Designing a minibinder against hypoxanthine phosphoribosyltransferase

An isoleucine juts from a loop of our target, the hypoxanthine phosphoribosyltransferase of an unclassified Elusimicrobiota bacterium, amid both greasy and polar side chains. Our binder is helical and 75 residues long. Nothing here is measured: every structure and every effect on binding is a model's prediction.

The target: MEKDIDRVLLSSEQINERVAELAREISAWYGENEVVIIPVLEGGAMFSKALSQLVNMPHAICPIKLSSYQGARSTKTVKLLEELSISLAGRDVLIVEDIVDTGYTLNFLQSYLRSRGVASLRTCVLLDKVSAREVHVDINYTGFIIPDEFVVGFGLDYRQRYRELPFVGILKREIYDSRST

The starting binder: MVEILRARLEEFRAANYKSIEEVEAVERELFQDFKDYYDSQFAAGLEVEAPDREVVKLYQELNDEISARKKELAQ

Structure prediction before any mutation:
Amino acid sequence: MEKDIDRVLLSSEQINERVAELAREISAWYGENEVVIIPVLEGGAMFSKALSQLVNMPHAICPIKLSSYQGARSTKTVKLLEELSISLAGRDVLIVEDIVDTGYTLNFLQSYLRSRGVASLRTCVLLDKVSAREVHVDINYTGFIIPDEFVVGFGLDYRQRYRELPFVGILKREIYDSRST
Amino acid sequence: MVEILRARLEEFRAANYKSIEEVEAVERELFQDFKDYYDSQFAAGLEVEAPDREVVKLYQELNDEISARKKELAQ
Repeated sequence: MEKDIDRVLLSSEQINERVAELAREISAWYGENEVVIIPVLEGGAMFSKALSQLVNMPHAICPIKLSSYQGARSTKTVKLLEELSISLAGRDVLIVEDIVDTGYTLNFLQSYLRSRGVASLRTCVLLDKVSAREVHVDINYTGFIIPDEFVVGFGLDYRQRYRELPFVGILKREIYDSRST
Repeated sequence: MVEILRARLEEFRAANYKSIEEVEAVERELFQDFKDYYDSQFAAGLEVEAPDREVVKLYQELNDEISARKKELAQ
């Protein structure tokens, strides 16, 4: 239900046009080299699908899930939920993430993947909340730089809702802010 | 922002850094400049921006050179 949306930040058309631009840039950089694309699930699934359908180079999709699921509520703890099923040694690797804010997720993932002996590592994010960053991360391809707002849609959810929206919208404060008046 | 990044890139290429710590300080300053720029733009009413292609290219080029310099100094 779109009544929960304060305003549309990025229309479907804006997103699709930008994804096509990114796909061309990524394809030009890799040339004919095979790339292992690593979408960060769940939020990155929709973006990575759109991107991978438009890139020209041969590629394999190796999704991952990350979580502080093992009980640490610290925003600084990230864990890989499952071991990778393939070797990344000597491979060209592209991380695809829906949004970066504090940077802890990408920081962990980049360190982990570098430890696996990759030949190259690049990172593509759809949305970058530069203002929310707490640790530096290297980002090679950025869809949009956005303000520090609560966004949903195009794979981004709140409590498993809004993920399917074809746009990125700012969620109304009363929906996500549980603070008492 | 383009002009700031070009100046930083020229400055970085001209400098003779002797330690990883010096390069990391440059990396932090670069990121802080980037963050301060966008914080001020959002405060002034910017809602969303697909980054200017030249800005992205310069920022990536500078970060790539920083990473390469850190690897050289780590040996």

The binder's second helix lies against target residues Val130, Ser131, His136 and that isoleucine, Ile145, while its third runs along Asn140 to Phe144. Every edit is to the binder, and each mutant is made from and compared with the incumbent, the best design so far.

Take F34Y/F42P/P51F/Q60K. Phe34, Phe42 and Pro51 all rest on the target's Ile145, and Gln60 on its Asn140. Good idea or bad? Bad: predicted binding drops sharply, and no reliable pose emerges. Proline probably disrupts the second helix, though any of the edits could contribute.

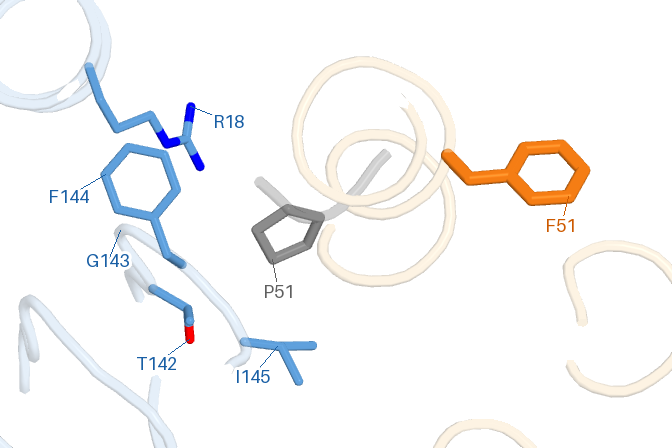
P51F laid onto the earlier pose near target Thr142 and Ile145, with the old side chain gray, the new orange and target residues blue. Throughout, dashed lines are the polar contacts of just the one model drawn; the description keeps to bonds found in a majority of the models.

D52N changes a third-helix aspartate with no lasting target contact. Does it enhance binding? Yes, the model says, and it becomes the incumbent. Asn52 makes no steady contact either, but Gln60, Asp64 and Ser67 gain hydrogen bonds to target Thr142, Asn140 and Asp138, respectively. Removing the charge may let this helix settle better.

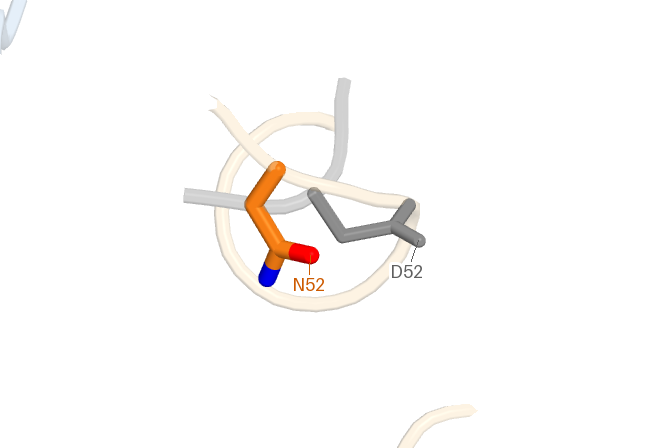
D52N, with no target residue near enough to draw.

E47S replaces a loop glutamate that grazes the target's Arg7, Leu9 and Pro147. Is that bad news? Yes, predicted binding suffers. Serine no longer reaches Arg7, and the binder's Ser67 loses its hydrogen bond. A weak charge attraction may help in this pose, but such faint contacts explain little.

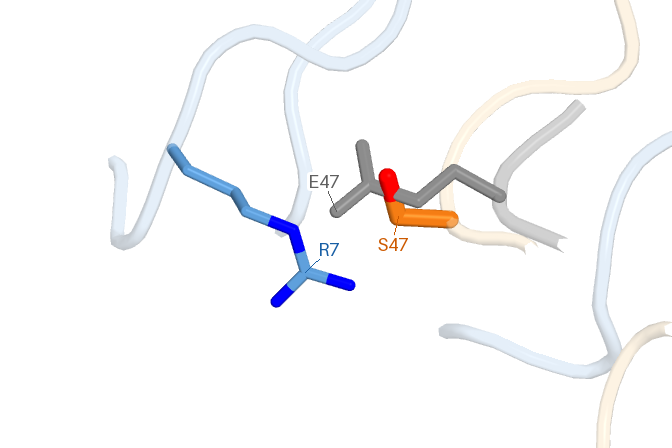
E47S beside target Arg7.

Now consider E27D/D39N/F42L/S67D. Glu27, Asp39 and Ser67 hydrogen-bond to target His136, Ser131 and Asp138, respectively, and Phe42 covers Ile145, Ile146 and Pro147. Is binding raised, lowered or preserved? Greatly lowered in the prediction, with no trustworthy pose. Leucine may cover too little, and Asp67 could repel Asp138, but we cannot separate the causes.

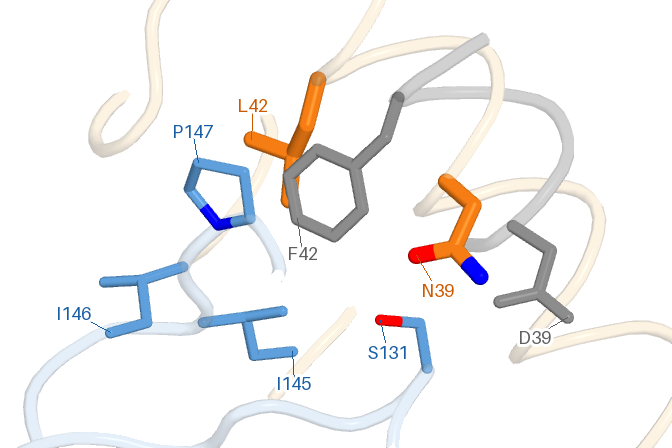
F42L and D39N with target Ser131, Ile145, Ile146 and Pro147.

In Y38F/P51A/R69K, Tyr38 starts against the target's Ile145, Pro51 against its Arg18 and Phe144, and Arg69 free of it. A good idea? Yes, predicted affinity rises, and all three edits carry forward. The pose shifts: Phe38 stays on Ile145, while Phe34, Asp39 and Ala51 disengage. Asn52 now lies against Phe144 and hydrogen-bonds to the backbone of Ile145. Losing proline may allow that reseating, though no edit is tested alone.

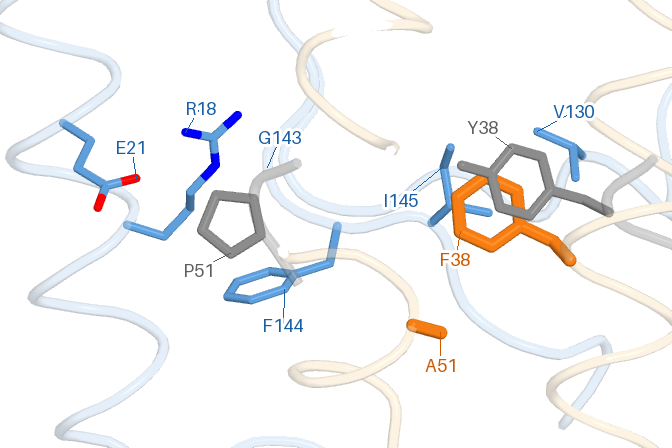
Y38F and P51A near target Arg18, Phe144 and Ile145.

What about I4E/F34Y/F38W/Q60D? Ile4 and Phe34 have no steady partner, Phe38 touches target Ile145, and Gln60 hydrogen-bonds to target Arg18, Glu25 and the Thr142 backbone. Does binding improve? No, computed binding falls steeply. Tyr34 and Trp38 both press on Ile145, Asp60 bonds to Thr142, and Asn52 loses its hold on the loop. Perhaps the larger rings crowd it out.

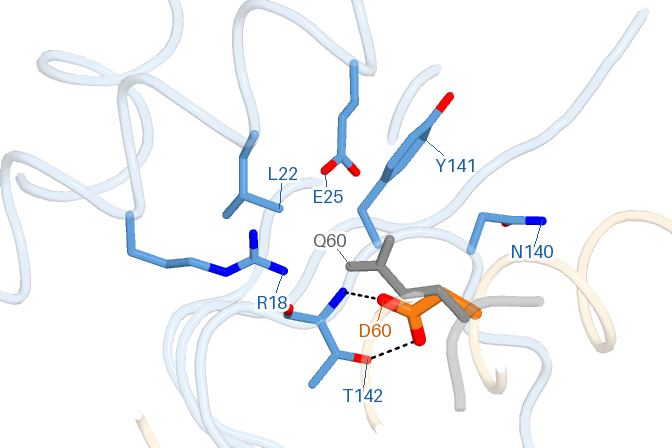
Q60D among target Arg18, Glu25, Asn140 and Thr142.

K35P/F42P/K57A/Q60K alters Lys35, which lies on target Val130 and Ser131, Phe42 on the Ile145 loop, the unengaged Lys57 and the hydrogen-bonding Gln60. Should we worry? Yes, predicted binding suffers badly, and the model cannot place the binder with confidence. Proline has no backbone hydrogen to donate, so two of them plausibly break the second helix.

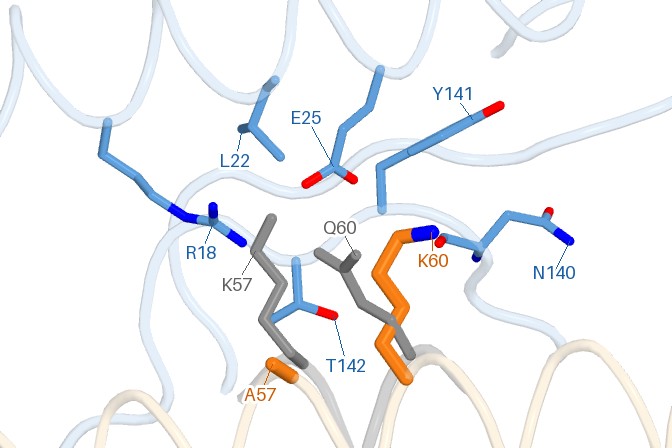
Q60K and K57A laid onto the earlier pose near target Arg18, Glu25 and Thr142.

R6K/F38I/Q60D/K69R swaps two basic residues without target contacts, along with Phe38 on target Ile145 and Gln60 at target Arg18, Glu25 and Thr142. Which way does binding go? Down, by the model's account. Ile38 still touches Ile145, and Asp60 bonds to Thr142 but sits near Glu25's like charge. A branched side chain may cover Ile145 less well than a flat ring.

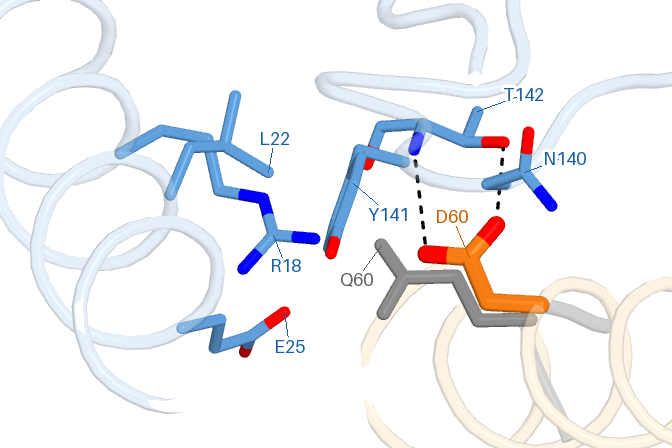
Q60D near target Glu25, Asn140, Tyr141 and Thr142.

And Q60D alone, replacing the glutamine that bridges the target's Arg18, Glu25 and Thr142: good idea or bad? Neither, really; predicted binding holds steady and the incumbent stays. Aspartate gives up the bonds to Arg18 and Glu25 but nestles against Asn140 and Tyr141, bonding to both the side chain and backbone of Thr142. The trade seems even, so the earlier losses with Q60D probably involve its companion edits.

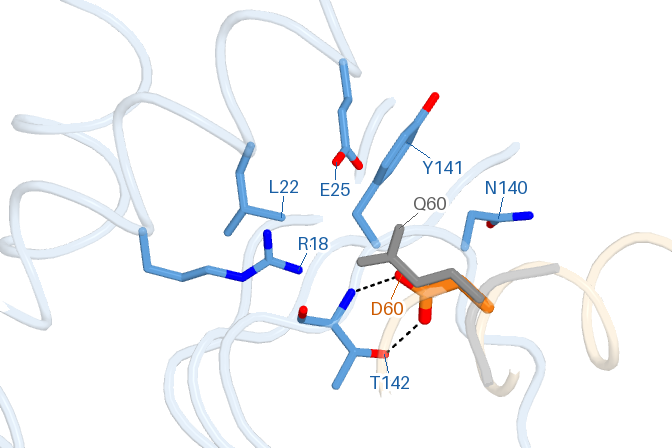
Q60D with target Arg18, Glu25 and Thr142.

Next comes V48S/N52M/N63M. Val48 sits among target Leu9, Leu10, Phe144 and Ile146, while Asn52 and Asn63 bond to the backbones of target Ile145 and Ile139. Does this mutant enhance binding? No, predicted binding falls a long way, leaving no dependable pose. Serine is a poor match for a greasy patch and methionine cannot replace the amide hydrogen bonds, so either may be responsible.

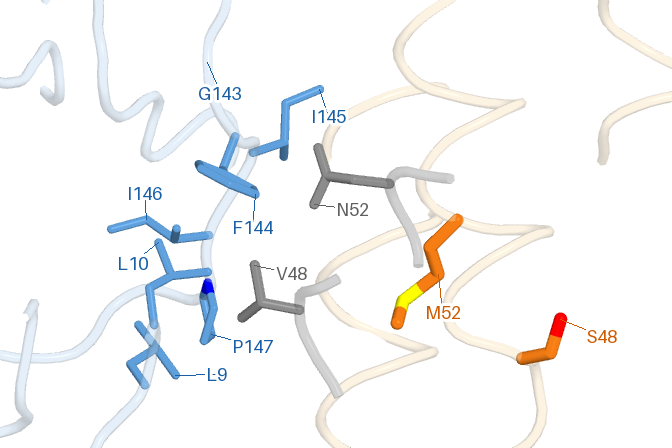
V48S and N52M laid onto the earlier pose near target Leu9, Leu10, Phe144 and Ile145.

D33A/L46V/Q60D/E61Q pairs the edit at Gln60, beside target Glu25 and Thr142, with edits to three residues lacking steady contacts. Bad news? No, good news: modelled binding rises, and this is the new incumbent. Asp60 bonds to Thr142 as before, and the other three stay clear of the target. Since Q60D alone is neutral, they probably contribute, perhaps by shedding negative charge or steadying the fold; the contacts do not say.

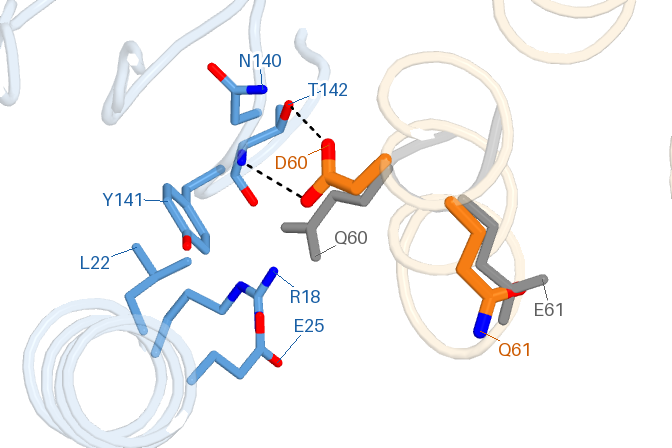
Q60D and E61Q near target Glu25, Asn140 and Thr142.

Try E27V/F38S/K57R/D60S. Glu27 bonds to target His136, Phe38 rests on Ile145, Lys57 now forms a salt bridge with Glu25, and Asp60 holds Thr142. Is binding raised, lowered or preserved? Lowered, the model predicts. All four replacements merely brush their partners, and new contacts elsewhere apparently fail to compensate.

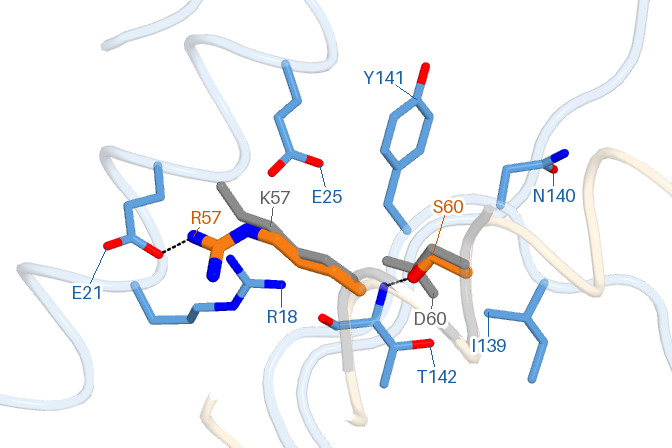
D60S and K57R near target Glu25, Asn140 and Thr142.

A7R changes the binder's Ala7, on the first helix and out of contact with the target. Good idea or bad? Neither; computed binding barely moves, and the edit is not kept. The arginine finds no partner, presumably being too far from the interface.

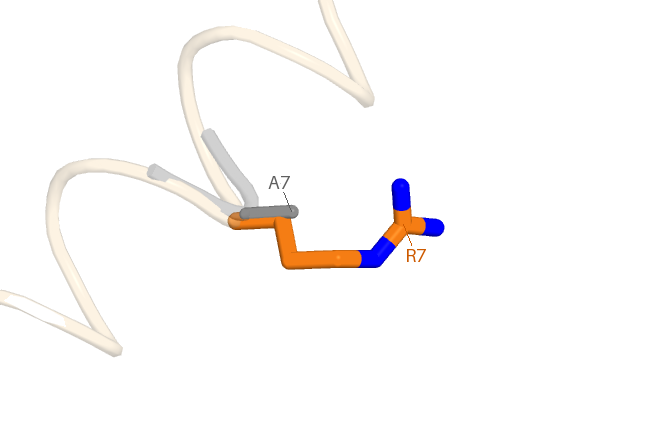
A7R, with no target residue close enough to show.

Does R6K, at the binder's similarly unengaged Arg6, enhance binding? No, predicted binding is essentially unaltered, and the incumbent stands. Lysine keeps the charge and likewise touches nothing on the target.

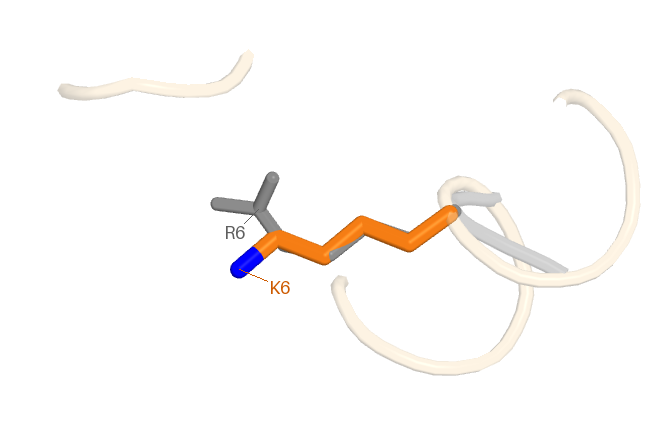
R6K, with no target residue within drawing range.

Return to E47S, in an incumbent whose Glu47 has no steady target contact. Is it bad news here? No, the prediction is neutral, and the edit is left behind. Ser47 touches nothing, though its neighbor Val48 picks up target Ile146. With Arg7 already out of reach, there is probably little to lose: an edit's effect can depend on the pose.

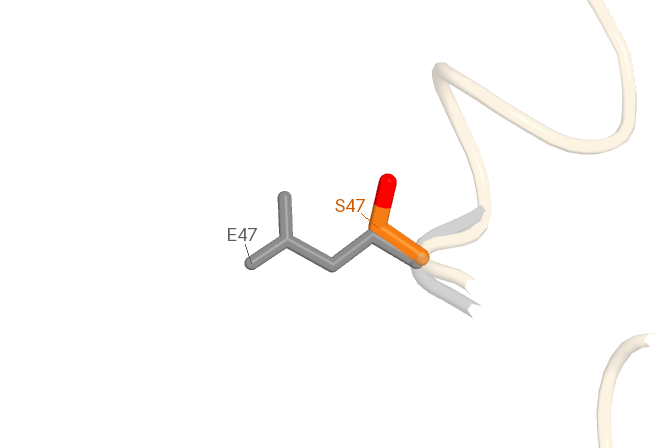
E47S, with no target residue nearby to draw.

The best design carries D33A/Y38F/L46V/P51A/D52N/Q60D/E61Q/R69K, has a confidently modelled interface and is predicted to bind far better than the start.

Its sequence: MVEILRARLEEFRAANYKSIEEVEAVERELFQAFKDYFDSQFAAGVEVEAANREVVKLYDQLNDEISAKKKELAQ

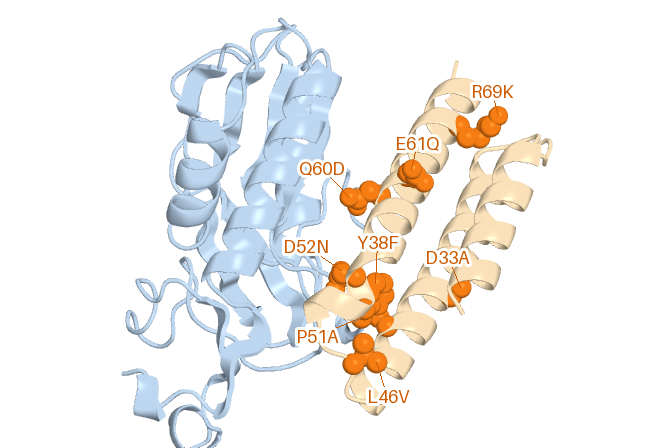
The final complex, with the target pale blue, the binder pale orange and side chains changed from the start as orange spheres.

So what does this target want? The predictions favor hydrophobic cover for its Ile145 loop from the binder's Phe38, Phe42 and Tyr59, with Val48 against Leu9, Leu10 and Phe144, and Phe31 and Lys35 over Val130. They favor asparagine over aspartate at binder position 52, where the amide bonds to the Ile145 backbone, and either aspartate or glutamine at 60 to engage Thr142. Around the rim, the binder's Glu27, Lys57 and Asp64 pair with the target's His136, Glu25 and Arg122.

The predictions disfavor mutants that put proline in the second helix, replace the phenylalanine at 38 with a bulkier, branched or small polar residue, or strip the greasy and hydrogen-bonding side chains from 48, 52 and 63. Those warnings all come from combined edits, so they are firmer about the combinations than about any single position.